# Fitting a minibinder to a Duganella lipocalin-like protein

A strand leucine, set among polar neighbours, offers a hydrophobic foothold on the target, a lipocalin-like domain-containing protein from Duganella. The site also includes an aromatic patch and several acidic side chains.

Target sequence: MRQLKLLLPWLLCATAGHASACAINEQDLLQSWSRSKGGDFEEFKLAREGGVRSFSSFLDHRLEMTGSWTFTKCLLHVANGSNAKLSVDYKVVSLDKGVLTLQDRDSGETSVYKRLR

Starting binder, a helical design of 88 residues: MMRWFVYASIFEAAKGDEEAKKRFVERFASLSPEDSYHVFRRVLEAFGKNADEKTEKSIKEKHDRFVEKMKNLSPEEAFDYFKKLVSE

The two are predicted to dock like this:
């Protein structure tokens, strides 16, 4: 099986390339966020408790609407709590020192949020 | 980009809240064409009876008709027409 030995190093290199698809940790998203530039939200909170991912959106310091979220492969999906088909989708471009940069999946436009606390 | 707040106004307008119908029209009209289409398509997919069978072209044609016609409608008329188009 001399040919198999030569193929194993190549397969390991290929699989190693897939392991770094998203460097952003979901845990670091579990904050309250305030709009700095653009976006669909003014202030929002991402929470996870008991496996439940809850989303809260505020307008003028008042709870406007709630929903749910998922985060997979740097894709943030936010869905309305009354009807999950009513949604918005982002790529999380970066999260560094309390600055969250999102890119809208439809338009490609970026938005920037700062950690509120 | 205010799609999330347009969704909120739709639910309140559906309950008959007249101020919510005004908010719906104002928020929807403020969306870019792309965000406007996104909201329209999502609502049609959520409430339309034959949404899986509709082409993107037909949904876009409905969206374009709504955007054009709402310019000449009261908030009540605009929301009623919106509901009609997204439920077809």
């Amino acid at each position: 099986m001399r040919q198999l030995k030569l193929l194993l190093p190549w397969l390991l290199c290929a699989t190693a390339g897939h392991a770094s698809a998203c460097a952003i940790n979901e845990q670091d998203l579990l904050q309250s966020w305030s709009r700095s530039k653009g976006g669909d939200f003014e202030e929002f909170k991402l929470a996870r408790e008991g496996g439940v991912r809850s989303f809260s959106s505020f307008l003028d310091h008042r709870l406007e609407m709630t929903g749910s979220w998922t985060f997979t492969k740097c894709l943030l999906h936010v869905a309305n709590g009354s009807n999950a088909k009513l949604s918005v989708d982002y790529k999380v471009v970066s999260l560094d020192k309390g600055v969250l940069t999102l890119q809208d999946r439809d338009s490609g436009e970026t938005s920037v949020y700062k950690r509120l606390r | 980009m205010m799609r999330w707040f347009v969704y909120a106004s739709i639910f309140e307008a559906a309950k008959g809240d007249e101020e919510a119908k005004k908010r719906f029209v104002e928020r929807f009209a403020s969306l870019s064409p792309e965000d406007s289409y996104h909201v329209f398509r999502r609502v049609l997919e959520a409430f339309g009876k034959n949404a899986d069978e509709k082409t993107e072209k037909s949904i876009k044609e409905k969206h374009d008709r709504f955007v054009e016609k709402m310019k000449n409608l009261s908030p009540e008329e605009a929301f009623d027409y919106f509901k009609k188009l997204v439920s077809e």

All structures and binding effects here are predicted by computer, and none is measured in a laboratory. Each variant is built from and compared with the reference, the best design so far. Mutations are always in the binder.

## The aromatic patch and the strand around target L86

W4M changes a helix 1 tryptophan that lies against target F41, F55, S57, M65, V78, A79 and N80. Under W4M, predicted affinity drops sharply. No reliable bound structure emerges, perhaps because a flexible methionine cannot cover the surface that the broad indole ring does.

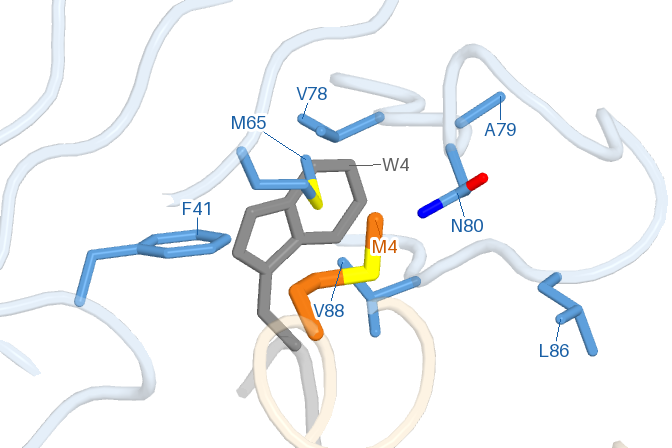
W4M near target F41, M65, V78 and N80, with the old side chain gray, the new one orange and target residues blue. Throughout, dashed lines are the polar contacts of just the one model drawn; some don't hold up in repeat predictions, and the text doesn't count them.

V43I enlarges a helix 3 valine that rests on target L86. Were the binder to take it on, the expected result would be a large loss of binding. Isoleucine only grazes L86, which binder A46 and F47 now meet, and hydrogen bonds to target S87 and S107 disappear. The added bulk may shift the helix.

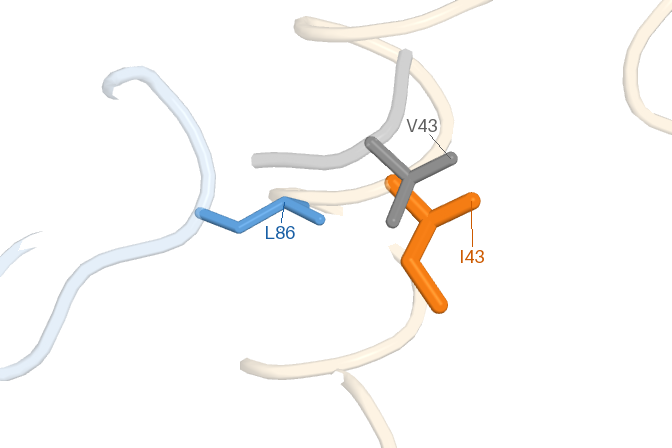
V43I beside target L86.

H38R replaces a helix 3 histidine that hydrogen-bonds to target D106 and the backbone of S87. In this variant, the modelled bond with the target is weaker than in the reference. Arginine leans on target D106 and S107 without those hydrogen bonds, and binder Y7 loses its own to S87. A favorable charge apparently cannot replace histidine's geometry.

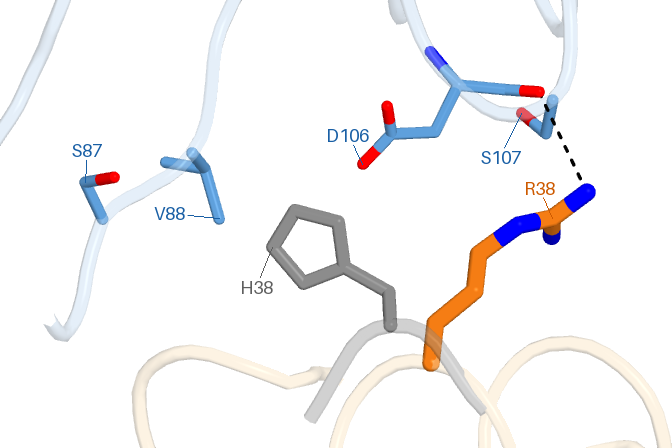
H38R with target S87, D106 and S107.

Y7N alters a helix 1 tyrosine that covers target L86 and S87 and hydrogen-bonds to the S87 backbone. Computed binding strength seems far lower than for the reference. The binder's placement becomes uncertain; asparagine is polar but probably too short to reach the strand.

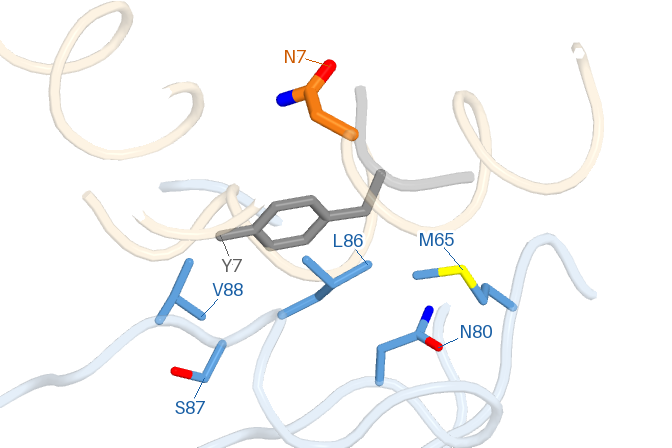
Y7N, overlaid on the reference pose, with target L86 and S87.

R42I exchanges a helix 3 arginine that forms a hydrogen bond with target S87 and a salt bridge with D89. Under R42I, predicted affinity falls steeply. There is no dependable pose to inspect, but a hydrocarbon side chain can supply neither interaction, which likely explains the loss.

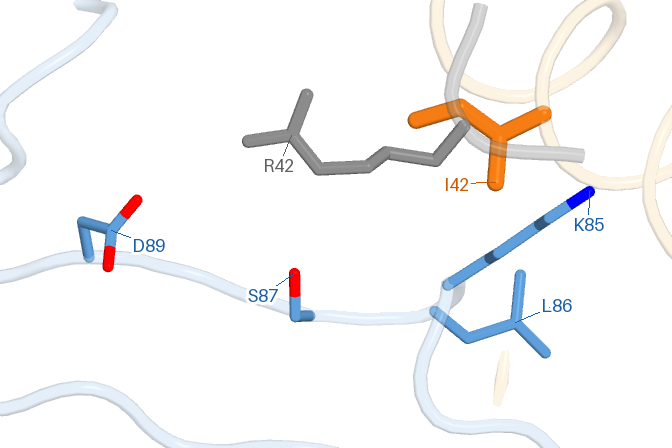
R42I with target S87 and D89.

Y7W puts a larger ring in place of the tyrosine lying along target L86 and S87. Adopting it would bring a major loss of predicted binding, with no well-defined complex. Since asparagine also fares badly, the position seems to need tyrosine's particular shape, its hydroxyl, or both.

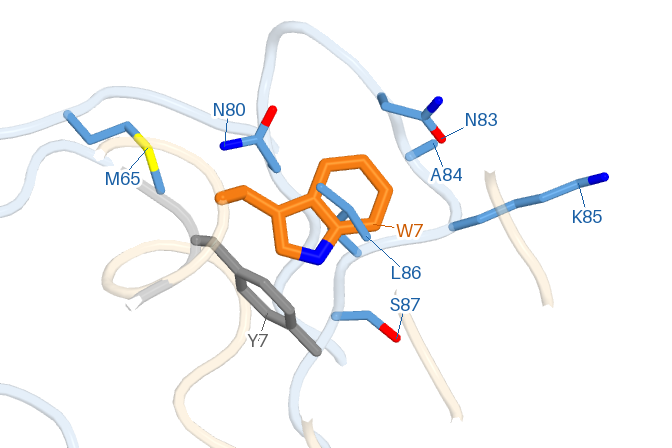
Y7W, overlaid on the reference pose, with target N80, L86 and S87.

H38D introduces an acid where histidine links target S87 and D106. In this variant, the computed association is weaker than in the reference. Aspartate makes no lasting contact, and binder R3 loses contacts with target D40 and V88. Repulsion from D106 may add to the cost of the missing hydrogen bonds.

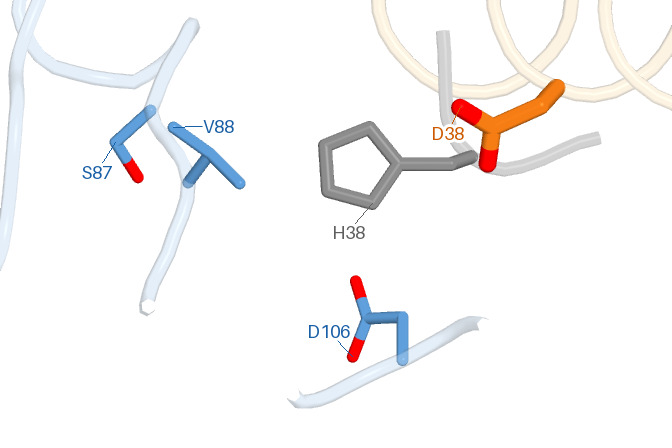
H38D with target S87, V88 and D106.

V43D swaps the valine against target L86 for a charged residue. Predicted binding strength appears far below that of the reference. No convincing pose results, plausibly because a carboxylate beside leucine gives up water without gaining a polar partner.

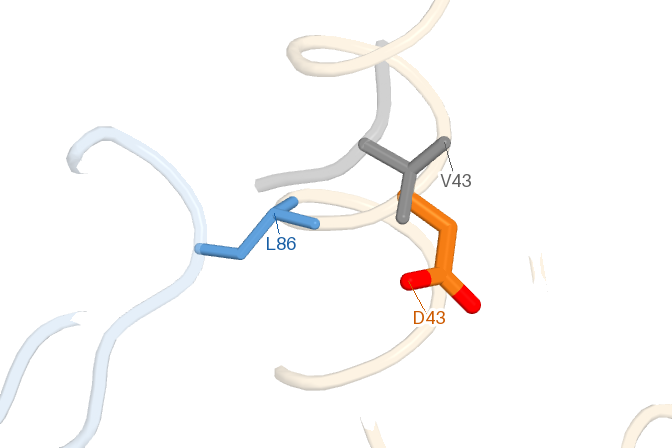
V43D, overlaid on the reference pose, beside target L86.

W4Y offers a different aromatic ring to the patch around target F55 and M65, where tryptophan sits. Under W4Y, modelled affinity moves far downward, and the binding arrangement is unresolved. Together with W4M, this suggests that the size and shape of the indole matter.

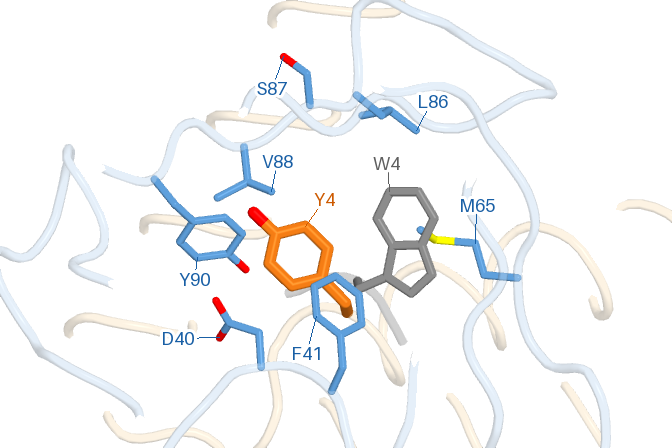
W4Y with target F41, M65, V88 and Y90.

R42L places leucine where arginine engages target S87 and D89. Were the binder to carry it, a large loss of binding would be expected. The complex is again uncertain. Leucine suits helices better than isoleucine, so their shared outcome points toward the missing polar interactions.

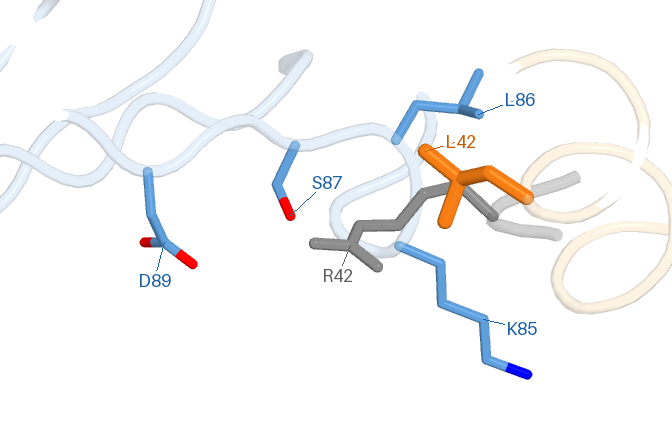
R42L with target S87 and D89.

## The target's acidic side chains

R3E reverses the charge of a helix 1 arginine that touches target V88 and forms salt bridges with D40, D104 and D106. In this variant, the predicted bond is much weaker than in the reference. The binder finds no clear position, probably because glutamate repels those aspartates.

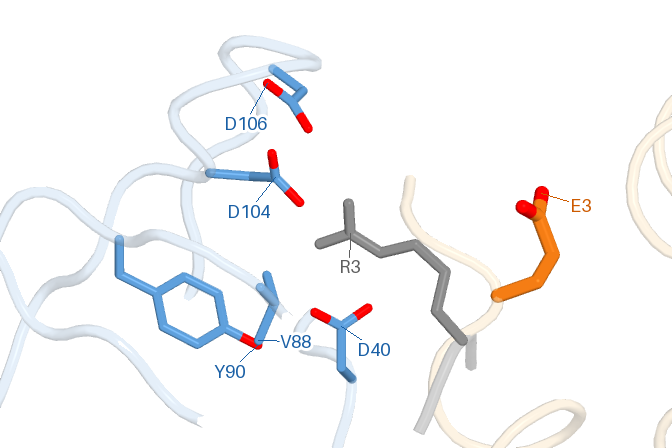
R3E among target D40, D104 and D106.

A8K lengthens a helix 1 alanine tucked against target E64 and M65. Computed binding strength looks far lower than for the reference, and no trustworthy pose appears. Lysine could in principle pair with E64, but the space is likely too tight.

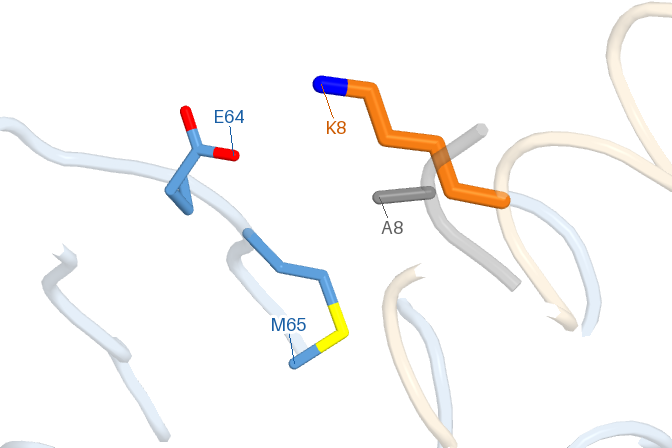
A8K beside target E64 and M65.

H38V substitutes a small nonpolar residue for the histidine bonded to target S87 and D106. Under H38V, predicted affinity declines. Valine touches D106, and binder R42 gains a salt bridge to it. Like arginine and aspartate here, valine fails to reproduce histidine's hydrogen bonds, a plausible common cause.

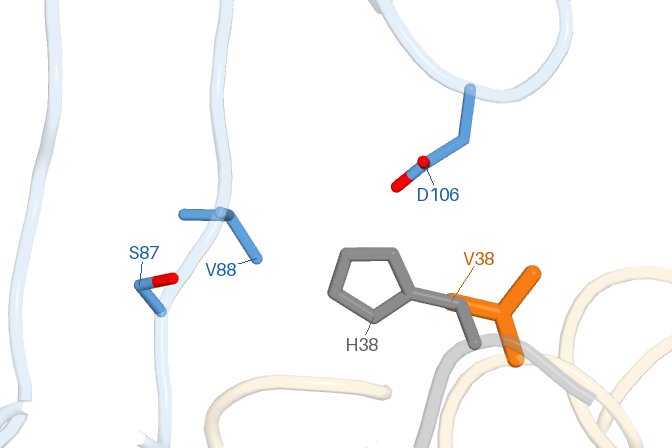
H38V with target S87, V88 and D106.

R3F sets an aromatic ring where arginine meets target V88 and the aspartates. Taking it on would mean a severe loss of modelled binding. The pose is undetermined. Because a neutral replacement suffers as well as an acidic one, the salt bridges themselves seem important.

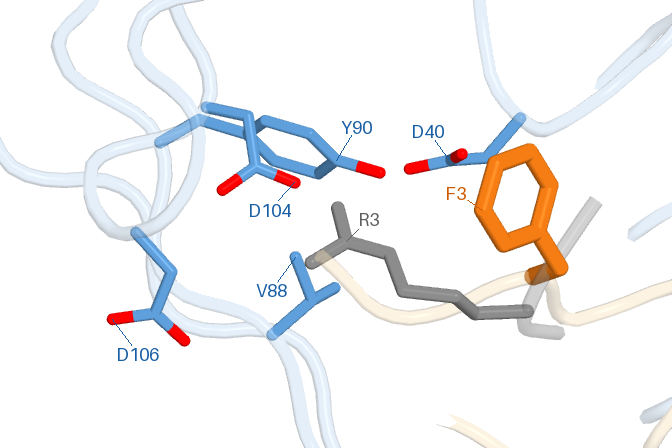
R3F with target D40, V88, D104 and D106.

## Around target L86 and the binder's N-terminus

V43A trims the valine that rests on target L86. In this variant, the predicted bond is much stronger than in the reference. Alanine only brushes L86, while binder A46 and F47 settle against it and W4 gains a hydrogen bond to target S57.

V43I shows those same gains, so they cannot explain the result alone. Alanine, however, preserves the hydrogen bonds to target S87 and S107 that V43I loses, although binder A8 leaves target E64 and binder E45 loses a backbone bond to target K85. A small, uncharged residue may let helix 3 seat more comfortably. V43A is carried forward, replacing the starting design as the reference.

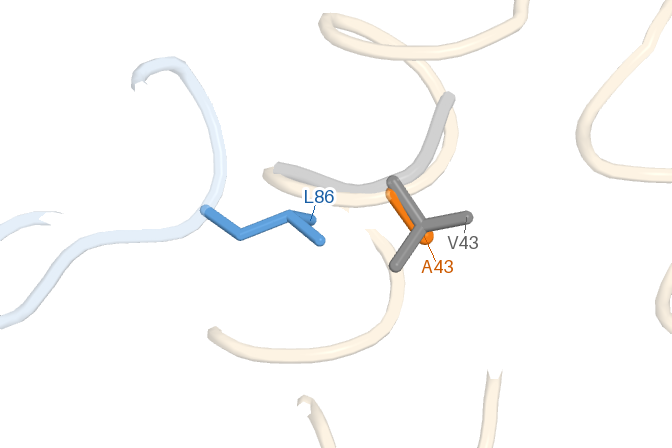
V43A beside target L86.

M1I changes the binder's first residue, a loop methionine in faint contact with target R35, G39 and D40. Computed binding strength seems higher than for the V43A reference. Isoleucine merely skims target E42, but binder M2 now lies against target R35, Y90 and Y113, while binder R3 releases target D40. The benefit may therefore come from a rearranged N-terminus. V43A/M1I becomes the reference.

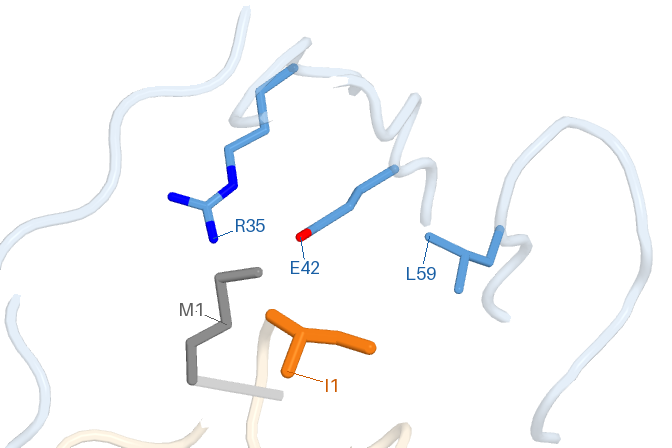
M1I with target R35, E42 and L59.

F11K replaces a helix 1 phenylalanine that contacts target N80, S82 and L86. Under F11K, predicted affinity moves downward, so the reference stays. Lysine hydrogen-bonds to S82 but leaves N80 and L86, suggesting that the new bond does not repay the lost packing.

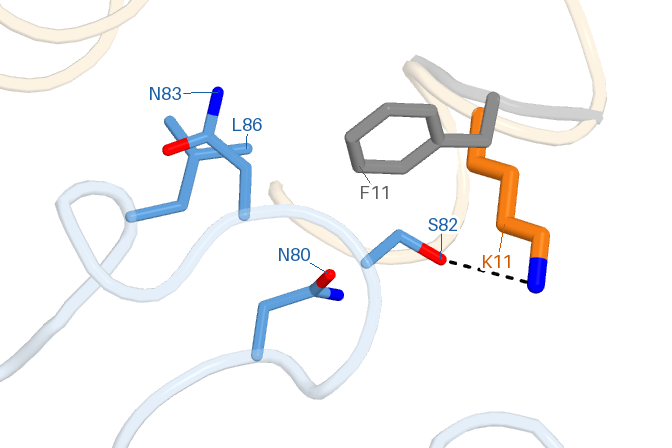
F11K with target N80, S82 and L86.

## The interface as a whole

The best design is V43A/M1I, predicted to bind far better than the start, with a confidently modelled interface.

Its sequence: IMRWFVYASIFEAAKGDEEAKKRFVERFASLSPEDSYHVFRRALEAFGKNADEKTEKSIKEKHDRFVEKMKNLSPEEAFDYFKKLVSE

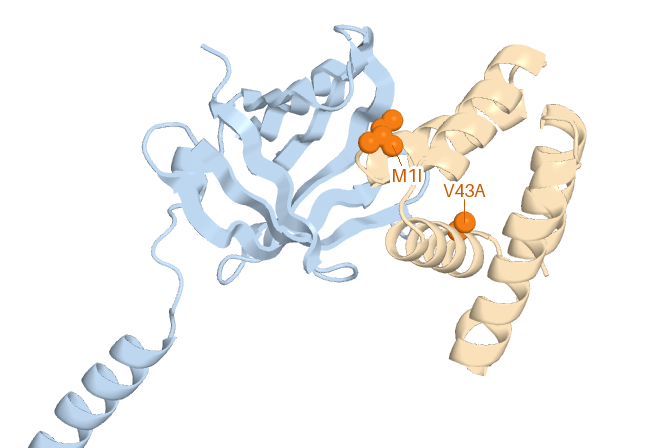
The whole V43A/M1I complex, with the target pale blue, the binder pale orange and the mutated side chains as orange spheres.

The predictions favor an aromatic face on binder helix 1. W4 ends up against target F44, F55, S57 and Y90, while binder Y7 and F11 cover target L86. They also favor arginines facing the acids: binder R3 pairs with target D104 and D106, and binder R42 with target D89 and D106. Histidine is preferred at binder position 38, although its alternatives were tested only in the starting design, and it ends up touching D106 without its original hydrogen bonds.

Alanine suits binder positions 8 and 43, with A46 and F47 covering target L86, and isoleucine suits position 1. The predictions argue against reshaping W4 or Y7, removing the charge of R3 or R42, placing lysine at 8 or 11, and adding bulk or negative charge at 43.